Researcher: The patch the binder covers on this PAS domain-containing protein from Alphaproteobacteria is mostly helix, edged by strands and loops. It mixes greasy side chains with charged ones of both signs. The binder is a nanobody, and both chains are numbered sequentially as shown.

Target: MANETAAQFSERRMVGRALARWDALRGERRFPNRADCEAFGESGLADNMFLIEVTRNEDHDEVVSSGPTFRSALAIDPVGRKAMKVLPSATERGLSFCRVAAELKKPVADVGQFTNARGEEVLYRSILLPLSDDQENINYLLGAFSYKVAA

Starting nanobody: QVQLAESGGGLVQAGGSLRLSCAASGRTSSLDFMGWFRQAPGKERDFVAGIILISGNTYYADSVKGRFTITRDNYKNTLYLQMDSLKPEDTAVYYCKGFAFDSSRYSVSEVWGQGTLVTVSS

Structure prediction before any mutation:
Amino acid sequence: MANETAAQFSERRMVGRALARWDALRGERRFPNRADCEAFGESGLADNMFLIEVTRNEDHDEVVSSGPTFRSALAIDPVGRKAMKVLPSATERGLSFCRVAAELKKPVADVGQFTNARGEEVLYRSILLPLSDDQENINYLLGAFSYKVAA
Amino acid sequence: QVQLAESGGGLVQAGGSLRLSCAASGRTSSLDFMGWFRQAPGKERDFVAGIILISGNTYYADSVKGRFTITRDNYKNTLYLQMDSLKPEDTAVYYCKGFAFDSSRYSVSEVWGQGTLVTVSS
């Protein structure tokens, strides 16, 4: 009936804070590196963050760490799973935004809705933030995730 | 504003070929991705093939790898889908879709074409 339930989930502060921190950490570089991720733990954002390793084979991009928010939203542990199997962009749109962010070399935001492993309808907002150890290739994506279970 | 217009659909026998076109107009420089999706009767829309415009890298659904080829005309803002070795299960309305990502607003914008019907008869 009300197709504006996702619009009513207007929490943008988490993804905005993550983007602002990412931008601050990179300074004059195009991207932060993997080691700069320690600063997110210090900023109080760690619970909402997750990390994807970007590989040469798109089918093998993998969630290598995750705070509890992404786990709770999915109702499964995403760590060790392929990004294409757990990211809502991949499961709901058929297109992994992980690959989009890595190829565009810029932050990529998403907002939407999915049914999690517990059968709950989840409204979410997320952002994938590219990291690069060589400043040429994206080898990690730092994700920020917020959600609520639809009433 | 971006507008997408598909063409090239039709009736073809199994084993045959078709080429779909998607002409993009308006503020096309804002697009980051273009691709094709399809919807068979009673089914959800499924991804078929796409291209990331800055890199030129292409992506395909497993069901069409090796049979379909996505290409782009550098000068006309036109996306093509060459569909070879067509099967009855490829019957669907094919939609062109574009994405524009605006990280400063934490948003994604999508634009769809009106669709073009492809019917593959056995």

What holds the two together at the outset, and how far can the answer be trusted?

Modeller: All that is said here about binding comes from a model that predicts structures; none of it has been tested at the bench. In the modelled complex, the binder's Phe33, Phe47 and Phe99 rest on the target's Leu95, while its Ile52 and Phe101 cover the helix around Val100 and Leu104. The binder's Tyr106 sits among Arg12, Val15, Gly16 and Leu19. Charge pairs frame this: binder Asp32 with target Lys106, and binder Glu110 with target Arg93. The binder's Asn57 and Tyr59 hydrogen-bond to target Glu103.

Researcher: Trial 1 joins D32R in the first CDR loop to F99L in the third. What is the expected affinity change?

Modeller: A decrease, a plain one, so the working design stays as it is. Asp32 packs against the target's Leu104 and forms a salt bridge with Lys106; Phe99 packs on Leu95. The variant has no reliable predicted placement, so its new contacts are unknown. Arginine would probably repel Lys106, but the trial cannot separate that from the loss of the phenylalanine ring.

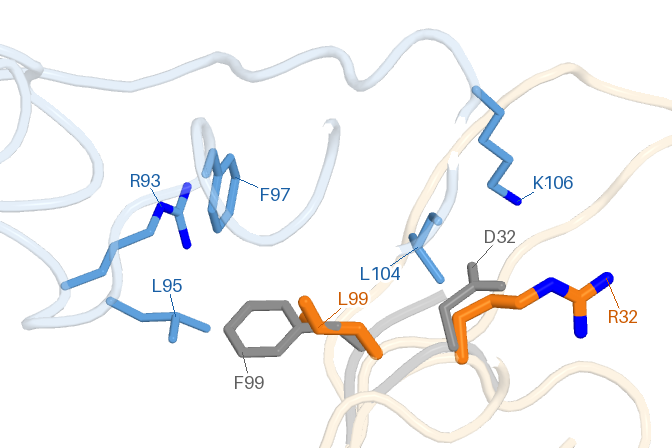
D32R and F99L near target residues Arg93, Leu95, Phe97, Leu104 and Lys106 (blue), with old side chains gray and new ones orange, laid onto the earlier pose. The close-ups each come from a single predicted structure, whose polar contacts are dashed; the text counts only contacts that most of the models share.

Researcher: Trial 2 makes S55A and Y59L, both in the second CDR loop. Categorise the pair: affinity-enhancing, affinity-reducing or affinity-neutral.

Modeller: Affinity-reducing by prediction, and strongly; neither mutation is kept. Ser55 only grazes the target's Glu103. Tyr59 does more, packing on Glu58 and Arg99 and hydrogen-bonding to Glu103. Leucine cannot make a side-chain hydrogen bond, which may matter, but the model doesn't settle on a pose for the variant, and the two changes came together.

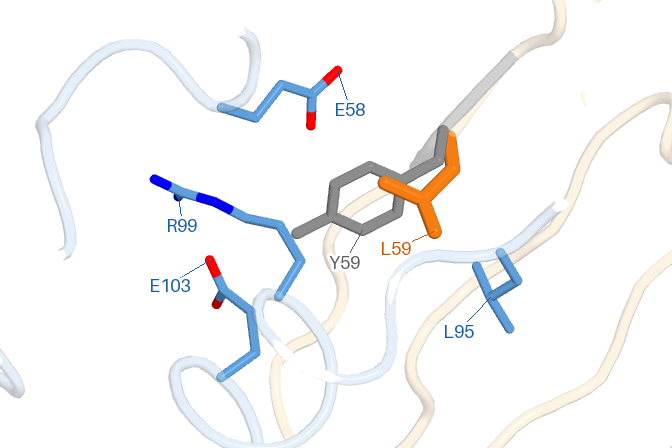
Y59L beside target residues Glu58, Leu95, Arg99 and Glu103, laid onto the earlier pose.

Researcher: Trial 3 pairs N57E in the second loop with Y106K in the third. Tell me plainly whether this helps or harms binding.

Modeller: It harms it, by a large predicted margin, and the working design is unchanged. Asn57 packs on and hydrogen-bonds to the target's Glu103, so a glutamate there probably sets two negative charges against each other. Tyr106 covers Arg12, Val15, Gly16 and Leu19, and its backbone hydrogen-bonds to Arg125. With no dependable pose for the variant, the blame can't be divided.

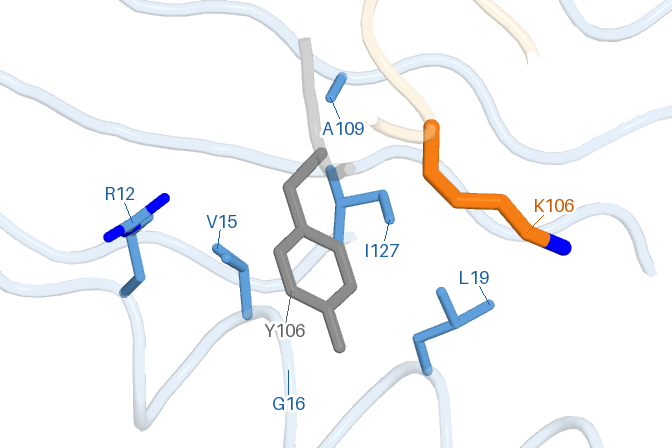
Y106K beside target residues Arg12, Val15, Gly16, Leu19, Ala109 and Ile127, laid onto the earlier pose.

Researcher: Trial 4 combines Y59E in the second loop with E110M near the end of the third. What is the expected affinity change?

Modeller: A large decrease, so both mutations are dropped. Tyr59 has the contacts described in trial 2, and Glu110 forms a salt bridge with the target's Arg93. Methionine has no charge to keep that bridge, and glutamate at 59 would probably be repelled by the target's Glu58 and Glu103. Which loss weighs more is open, as the variant's interface isn't confidently modelled.

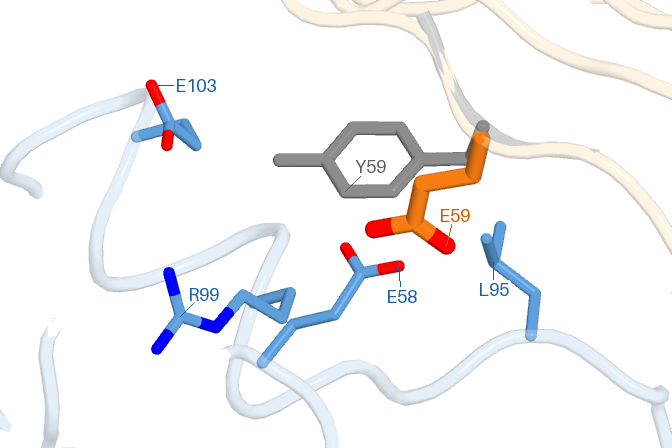
Y59E beside target residues Glu58, Leu95, Arg99 and Glu103, laid onto the earlier pose.

Researcher: Trial 5 is a single mutation, F33N, in the first loop. Categorise it: affinity-enhancing, affinity-reducing or affinity-neutral.

Modeller: Affinity-reducing, with a large predicted loss; Phe33 stays. Its ring packs on the target's Leu95. Asparagine is smaller and polar, a likely poor match for a greasy leucine. This mutation stands alone, so the loss belongs to it, although the variant's own contacts can't be read with confidence.

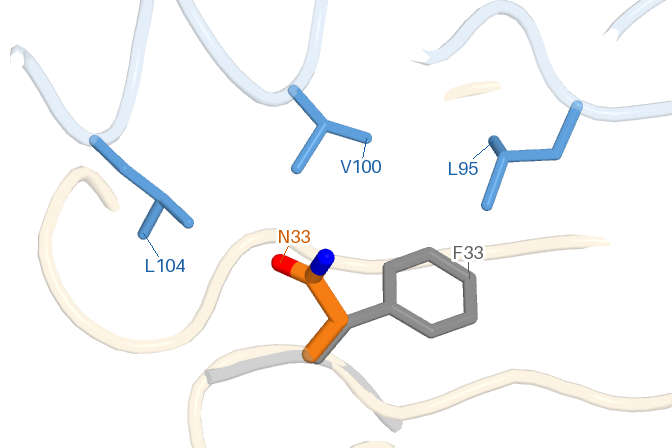
F33N beside target residues Leu95, Val100 and Leu104, laid onto the earlier pose.

Researcher: Trial 6 brings I52Q in the second loop together with F99V in the third. Does this help or harm the binder's binding?

Modeller: It harms it, and the predicted drop is large; the working design carries on without either. Ile52 packs on the target's Val100, Glu103 and Leu104, and Phe99 on Leu95. Glutamine puts a polar group where a greasy one sat, and valine is much smaller than phenylalanine. Either could plausibly hurt, but the variant has no trustworthy pose and the trial doesn't separate them.

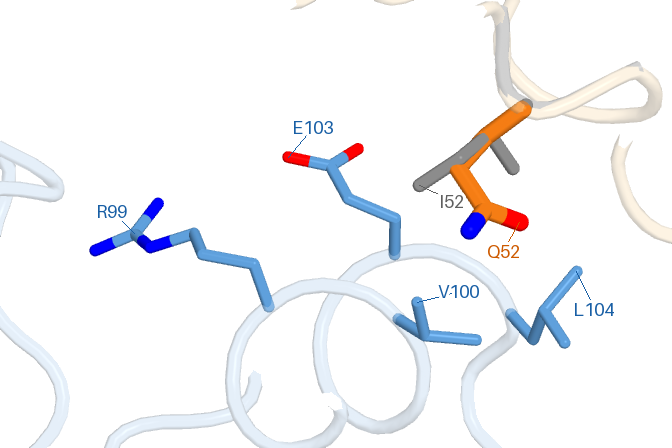
I52Q beside target residues Arg99, Val100, Glu103 and Leu104, laid onto the earlier pose.

Researcher: Trial 7 stays at the same position with I52G alone. What is the expected affinity change?

Modeller: A decrease, plain rather than large, so Ile52 remains. Glycine has no side chain to cover Val100, Glu103 and Leu104 on the target's helix, and that lost bulk is the likely reason. The model is unsure how the variant would sit.

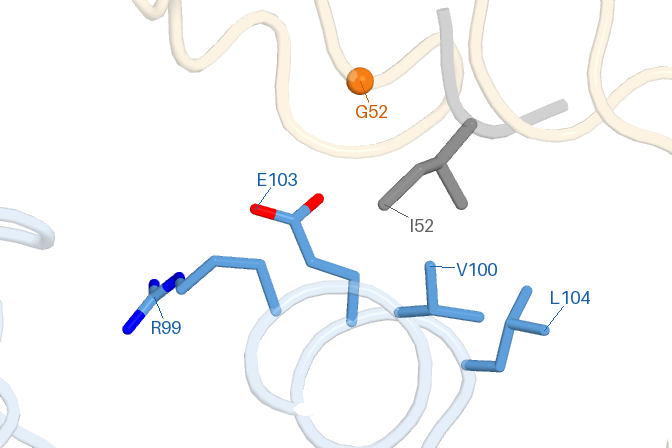
I52G beside target residues Arg99, Val100, Glu103 and Leu104.

Researcher: Trial 8 places F101R in the middle of the third loop. Is it affinity-enhancing, affinity-reducing or affinity-neutral?

Modeller: Affinity-reducing, by a wide predicted margin, and it isn't kept. Phe101 lies against four greasy target residues: Phe97, Val100, Leu104 and Val108. A charged arginine probably pays a price for being buried there. No firm pose emerges to show where it would go.

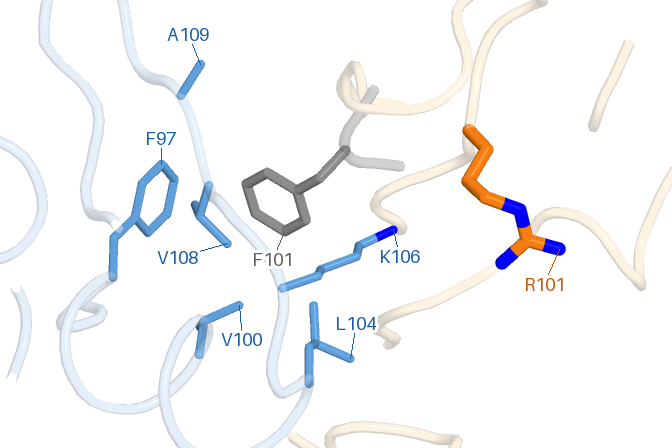
F101R beside target residues Phe97, Val100, Leu104, Lys106, Val108 and Ala109, laid onto the earlier pose.

Researcher: Trial 9 takes Y106K by itself. Tell me plainly, helps or harms?

Modeller: Harms, with a large predicted loss, and Tyr106 stays. This isolates half of trial 3: the lysine is damaging without N57E. The aromatic ring is gone from the patch formed by the target's Arg12, Val15, Gly16 and Leu19, and a positive charge near Arg12 is probably unwelcome. The variant's placement remains uncertain.

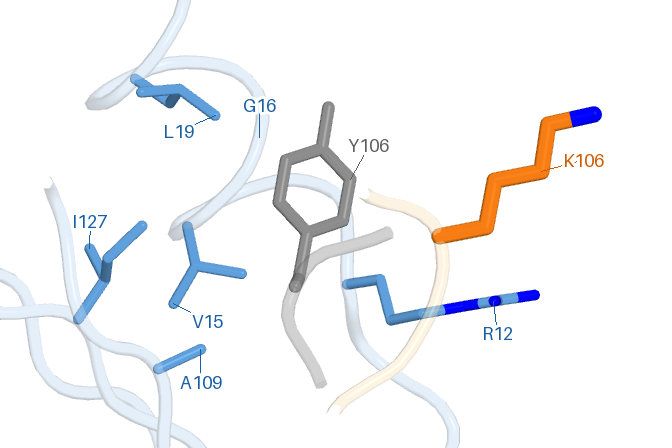
Y106K as a single mutation beside target residues Arg12, Val15, Gly16, Leu19, Ala109 and Ile127, laid onto the earlier pose.

Researcher: Trial 10 tests the neighbouring residue with R105E. What is the expected affinity change?

Modeller: An increase, a plain one, and R105E joins the working design. Arg105 has no lasting contact with the target. With glutamate there, the residue's backbone hydrogen-bonds to the target's Arg12. That bond isn't made by the new side chain, but exchanging a positive charge for a negative one near Arg12 is a reasonable explanation.

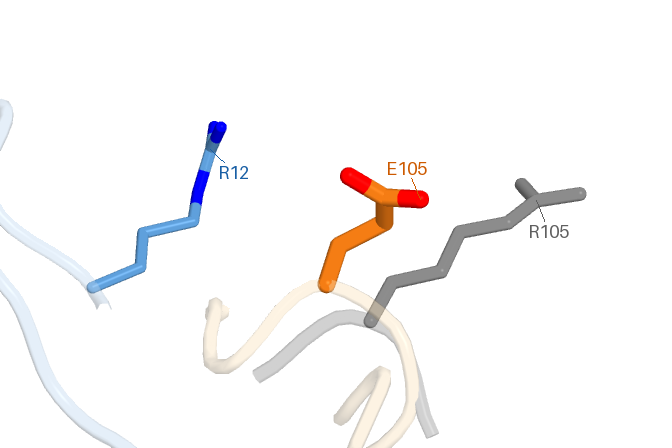
R105E beside target residue Arg12.

Researcher: Trial 11 adds Y59I in the second loop and A100L in the third. Categorise the pair: affinity-enhancing, affinity-reducing or affinity-neutral.

Modeller: Affinity-enhancing by prediction, plainly so, and both mutations are carried forward. Tyr59 touches the target's Glu58, Arg99 and Glu103, and hydrogen-bonds to Glu103. Ile59 keeps only the packing on Arg99 and Glu103. Residue 100 has no steady contact before or after. Elsewhere, binder Phe33 gains Val100, Phe37 gains Leu95 and Asp62 gains Asp59, while Phe101 loses Leu104. The benefit may come from this resettling, but it can't be assigned to either mutation.

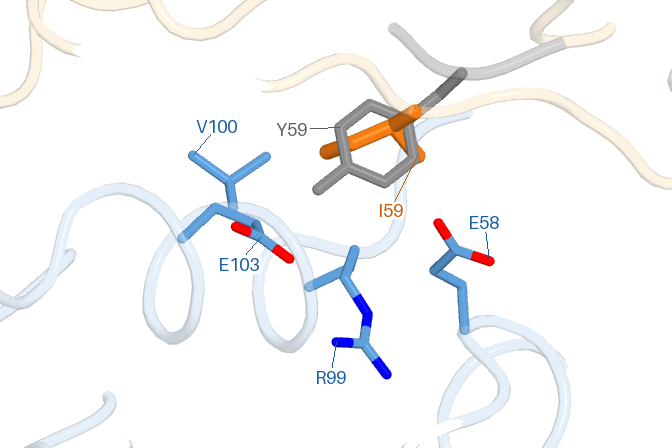
Y59I beside target residues Glu58, Arg99, Val100 and Glu103.

Researcher: Trial 12 is F99Y, a single change in the third loop. Does it help or harm?

Modeller: It harms, and the predicted loss is large for so small a change; Phe99 stays. In the working design Phe99 packs on the target's Leu95 and Phe97. Tyrosine keeps the ring but adds a polar hydroxyl, which probably sits badly against those greasy neighbours. The variant's pose is too uncertain to confirm it.

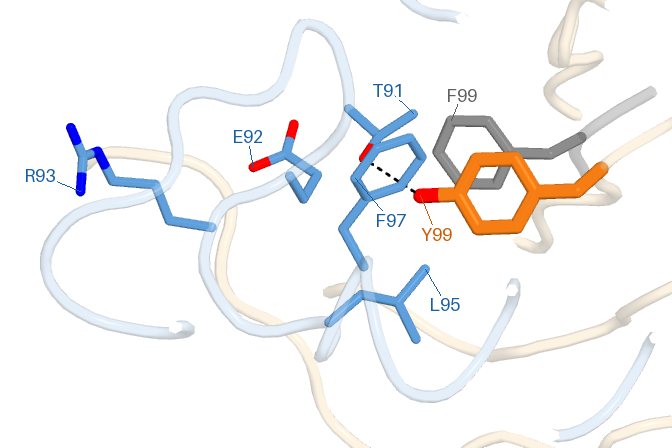
F99Y beside target residues Thr91, Glu92, Arg93, Leu95 and Phe97.

Researcher: Trial 13 joins I52D in the second loop to K97D in the third. What is the expected affinity change?

Modeller: A large decrease, so neither is adopted. Ile52 still packs on Val100, Glu103 and Leu104, so aspartate would bring a negative charge close to the target's Glu103. Lys97 makes only slight contact with the target's Arg93, where an acid might look suitable. Any such gain doesn't rescue the pair, and no clear pose shows what each mutation does.

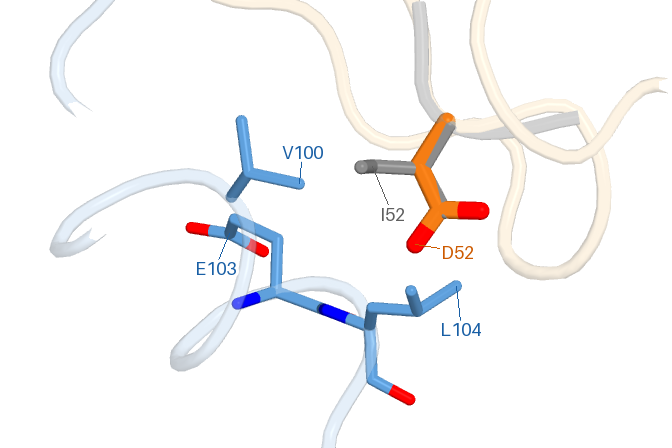
I52D beside target residues Val100, Glu103 and Leu104, laid onto the earlier pose.

Researcher: Trial 14 is S107F, late in the third loop. Is it affinity-enhancing, affinity-reducing or affinity-neutral?

Modeller: Affinity-reducing, with a large predicted drop; Ser107 stays. Serine lightly touches the target's Ala109. Phenylalanine gains little, brushing Ala109 and Val111, and the binder's modelled pose shifts. The bulky ring may be too large for this spot.

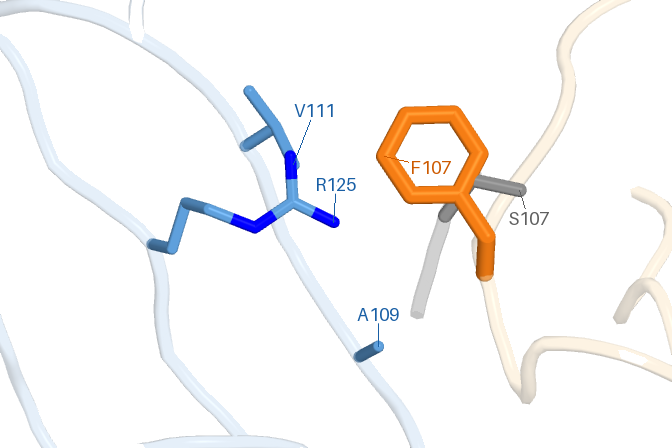
S107F beside target residues Ala109, Val111 and Arg125.

Researcher: Trial 15 makes I52M and I59V, both in the second loop. Tell me plainly whether they help or harm.

Modeller: They harm binding, by a large predicted margin, and the working design keeps both isoleucines. Ile52 covers Val100, Glu103 and Leu104; Ile59 covers Arg99 and Glu103. Both replacements are still greasy, so polarity isn't the problem. Shape or size may be, but without a confident pose the contacts don't explain the result or separate the two.

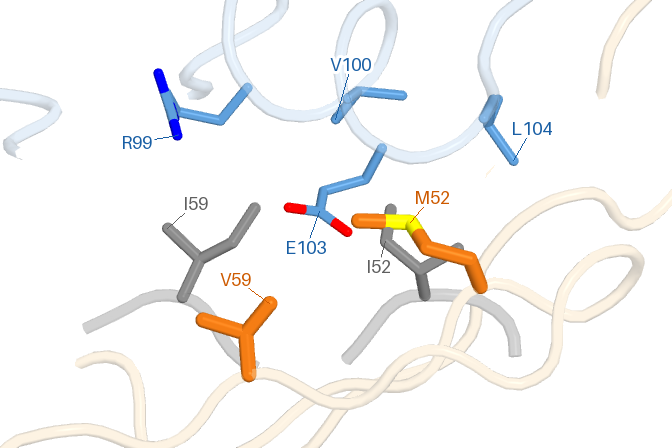
I52M and I59V beside target residues Arg99, Val100, Glu103 and Leu104.

Researcher: Trial 16 pairs S29G in the first loop with I52V in the second. What is the expected affinity change?

Modeller: An increase, a plain one, and both mutations enter the working design. Residue 29 has no steady contact with the target as serine or glycine. Val52 keeps the packing on Glu103 and Leu104 but loses Val100. The contacts therefore don't account for the gain, and it can't be credited to either change.

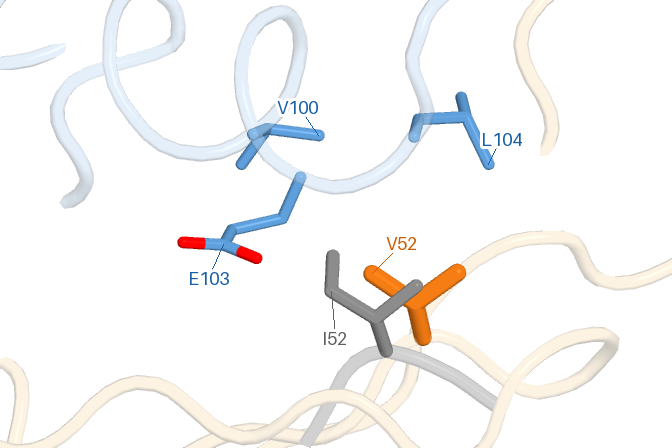
I52V beside target residues Val100, Glu103 and Leu104.

Researcher: Which design stands as the overall best?

Modeller: The one from trial 16, carrying S29G, I52V, Y59I, A100L and R105E. It is predicted to bind far better than the start, with a confidently modelled interface.

Final nanobody: QVQLAESGGGLVQAGGSLRLSCAASGRTGSLDFMGWFRQAPGKERDFVAGIVLISGNTIYADSVKGRFTITRDNYKNTLYLQMDSLKPEDTAVYYCKGFLFDSSEYSVSEVWGQGTLVTVSS

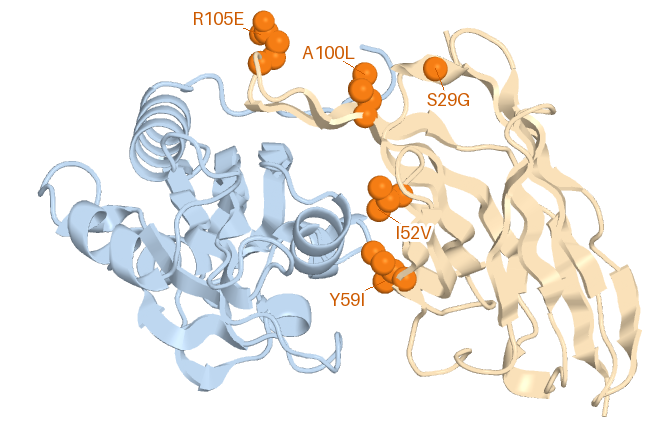
The whole final complex, with the target pale blue, the binder pale orange and the side chains that differ from the start as orange spheres.

Researcher: What does this target want from a binder?

Modeller: The predictions favor aromatic rings over the greasy centre. Phe33 and Phe101 face Leu95, Phe97, Val100 and Val108, and F33N and F101R each fail alone. Position 99 wants phenylalanine itself: tyrosine fails alone, while leucine and valine fail in company.

Tyr106 should stay over Arg12, Val15, Gly16 and Leu19, since lysine there fails both alone and paired. Beside it, glutamate at 105 is favored over arginine, and a bulky ring at 107 is best avoided.

Against the helix bearing Val100, Glu103 and Leu104, position 52 suits a compact, branched greasy side chain, isoleucine or valine. Glycine fails alone; glutamine, aspartate and methionine fail only in pairs, so their share is less certain. Position 59 accepts tyrosine or isoleucine, while leucine, glutamate and valine appear only in losing pairs.

Charge deserves care at the rim. The final model keeps binder Asp32 with target Lys106, Glu110 with Arg93, and Lys65 with Glu58, as well as Asn57's hydrogen bond to Glu103. Mutations at 32, 57 and 110 were tried only in pairs, so keeping those residues is the cautious choice rather than a proven need.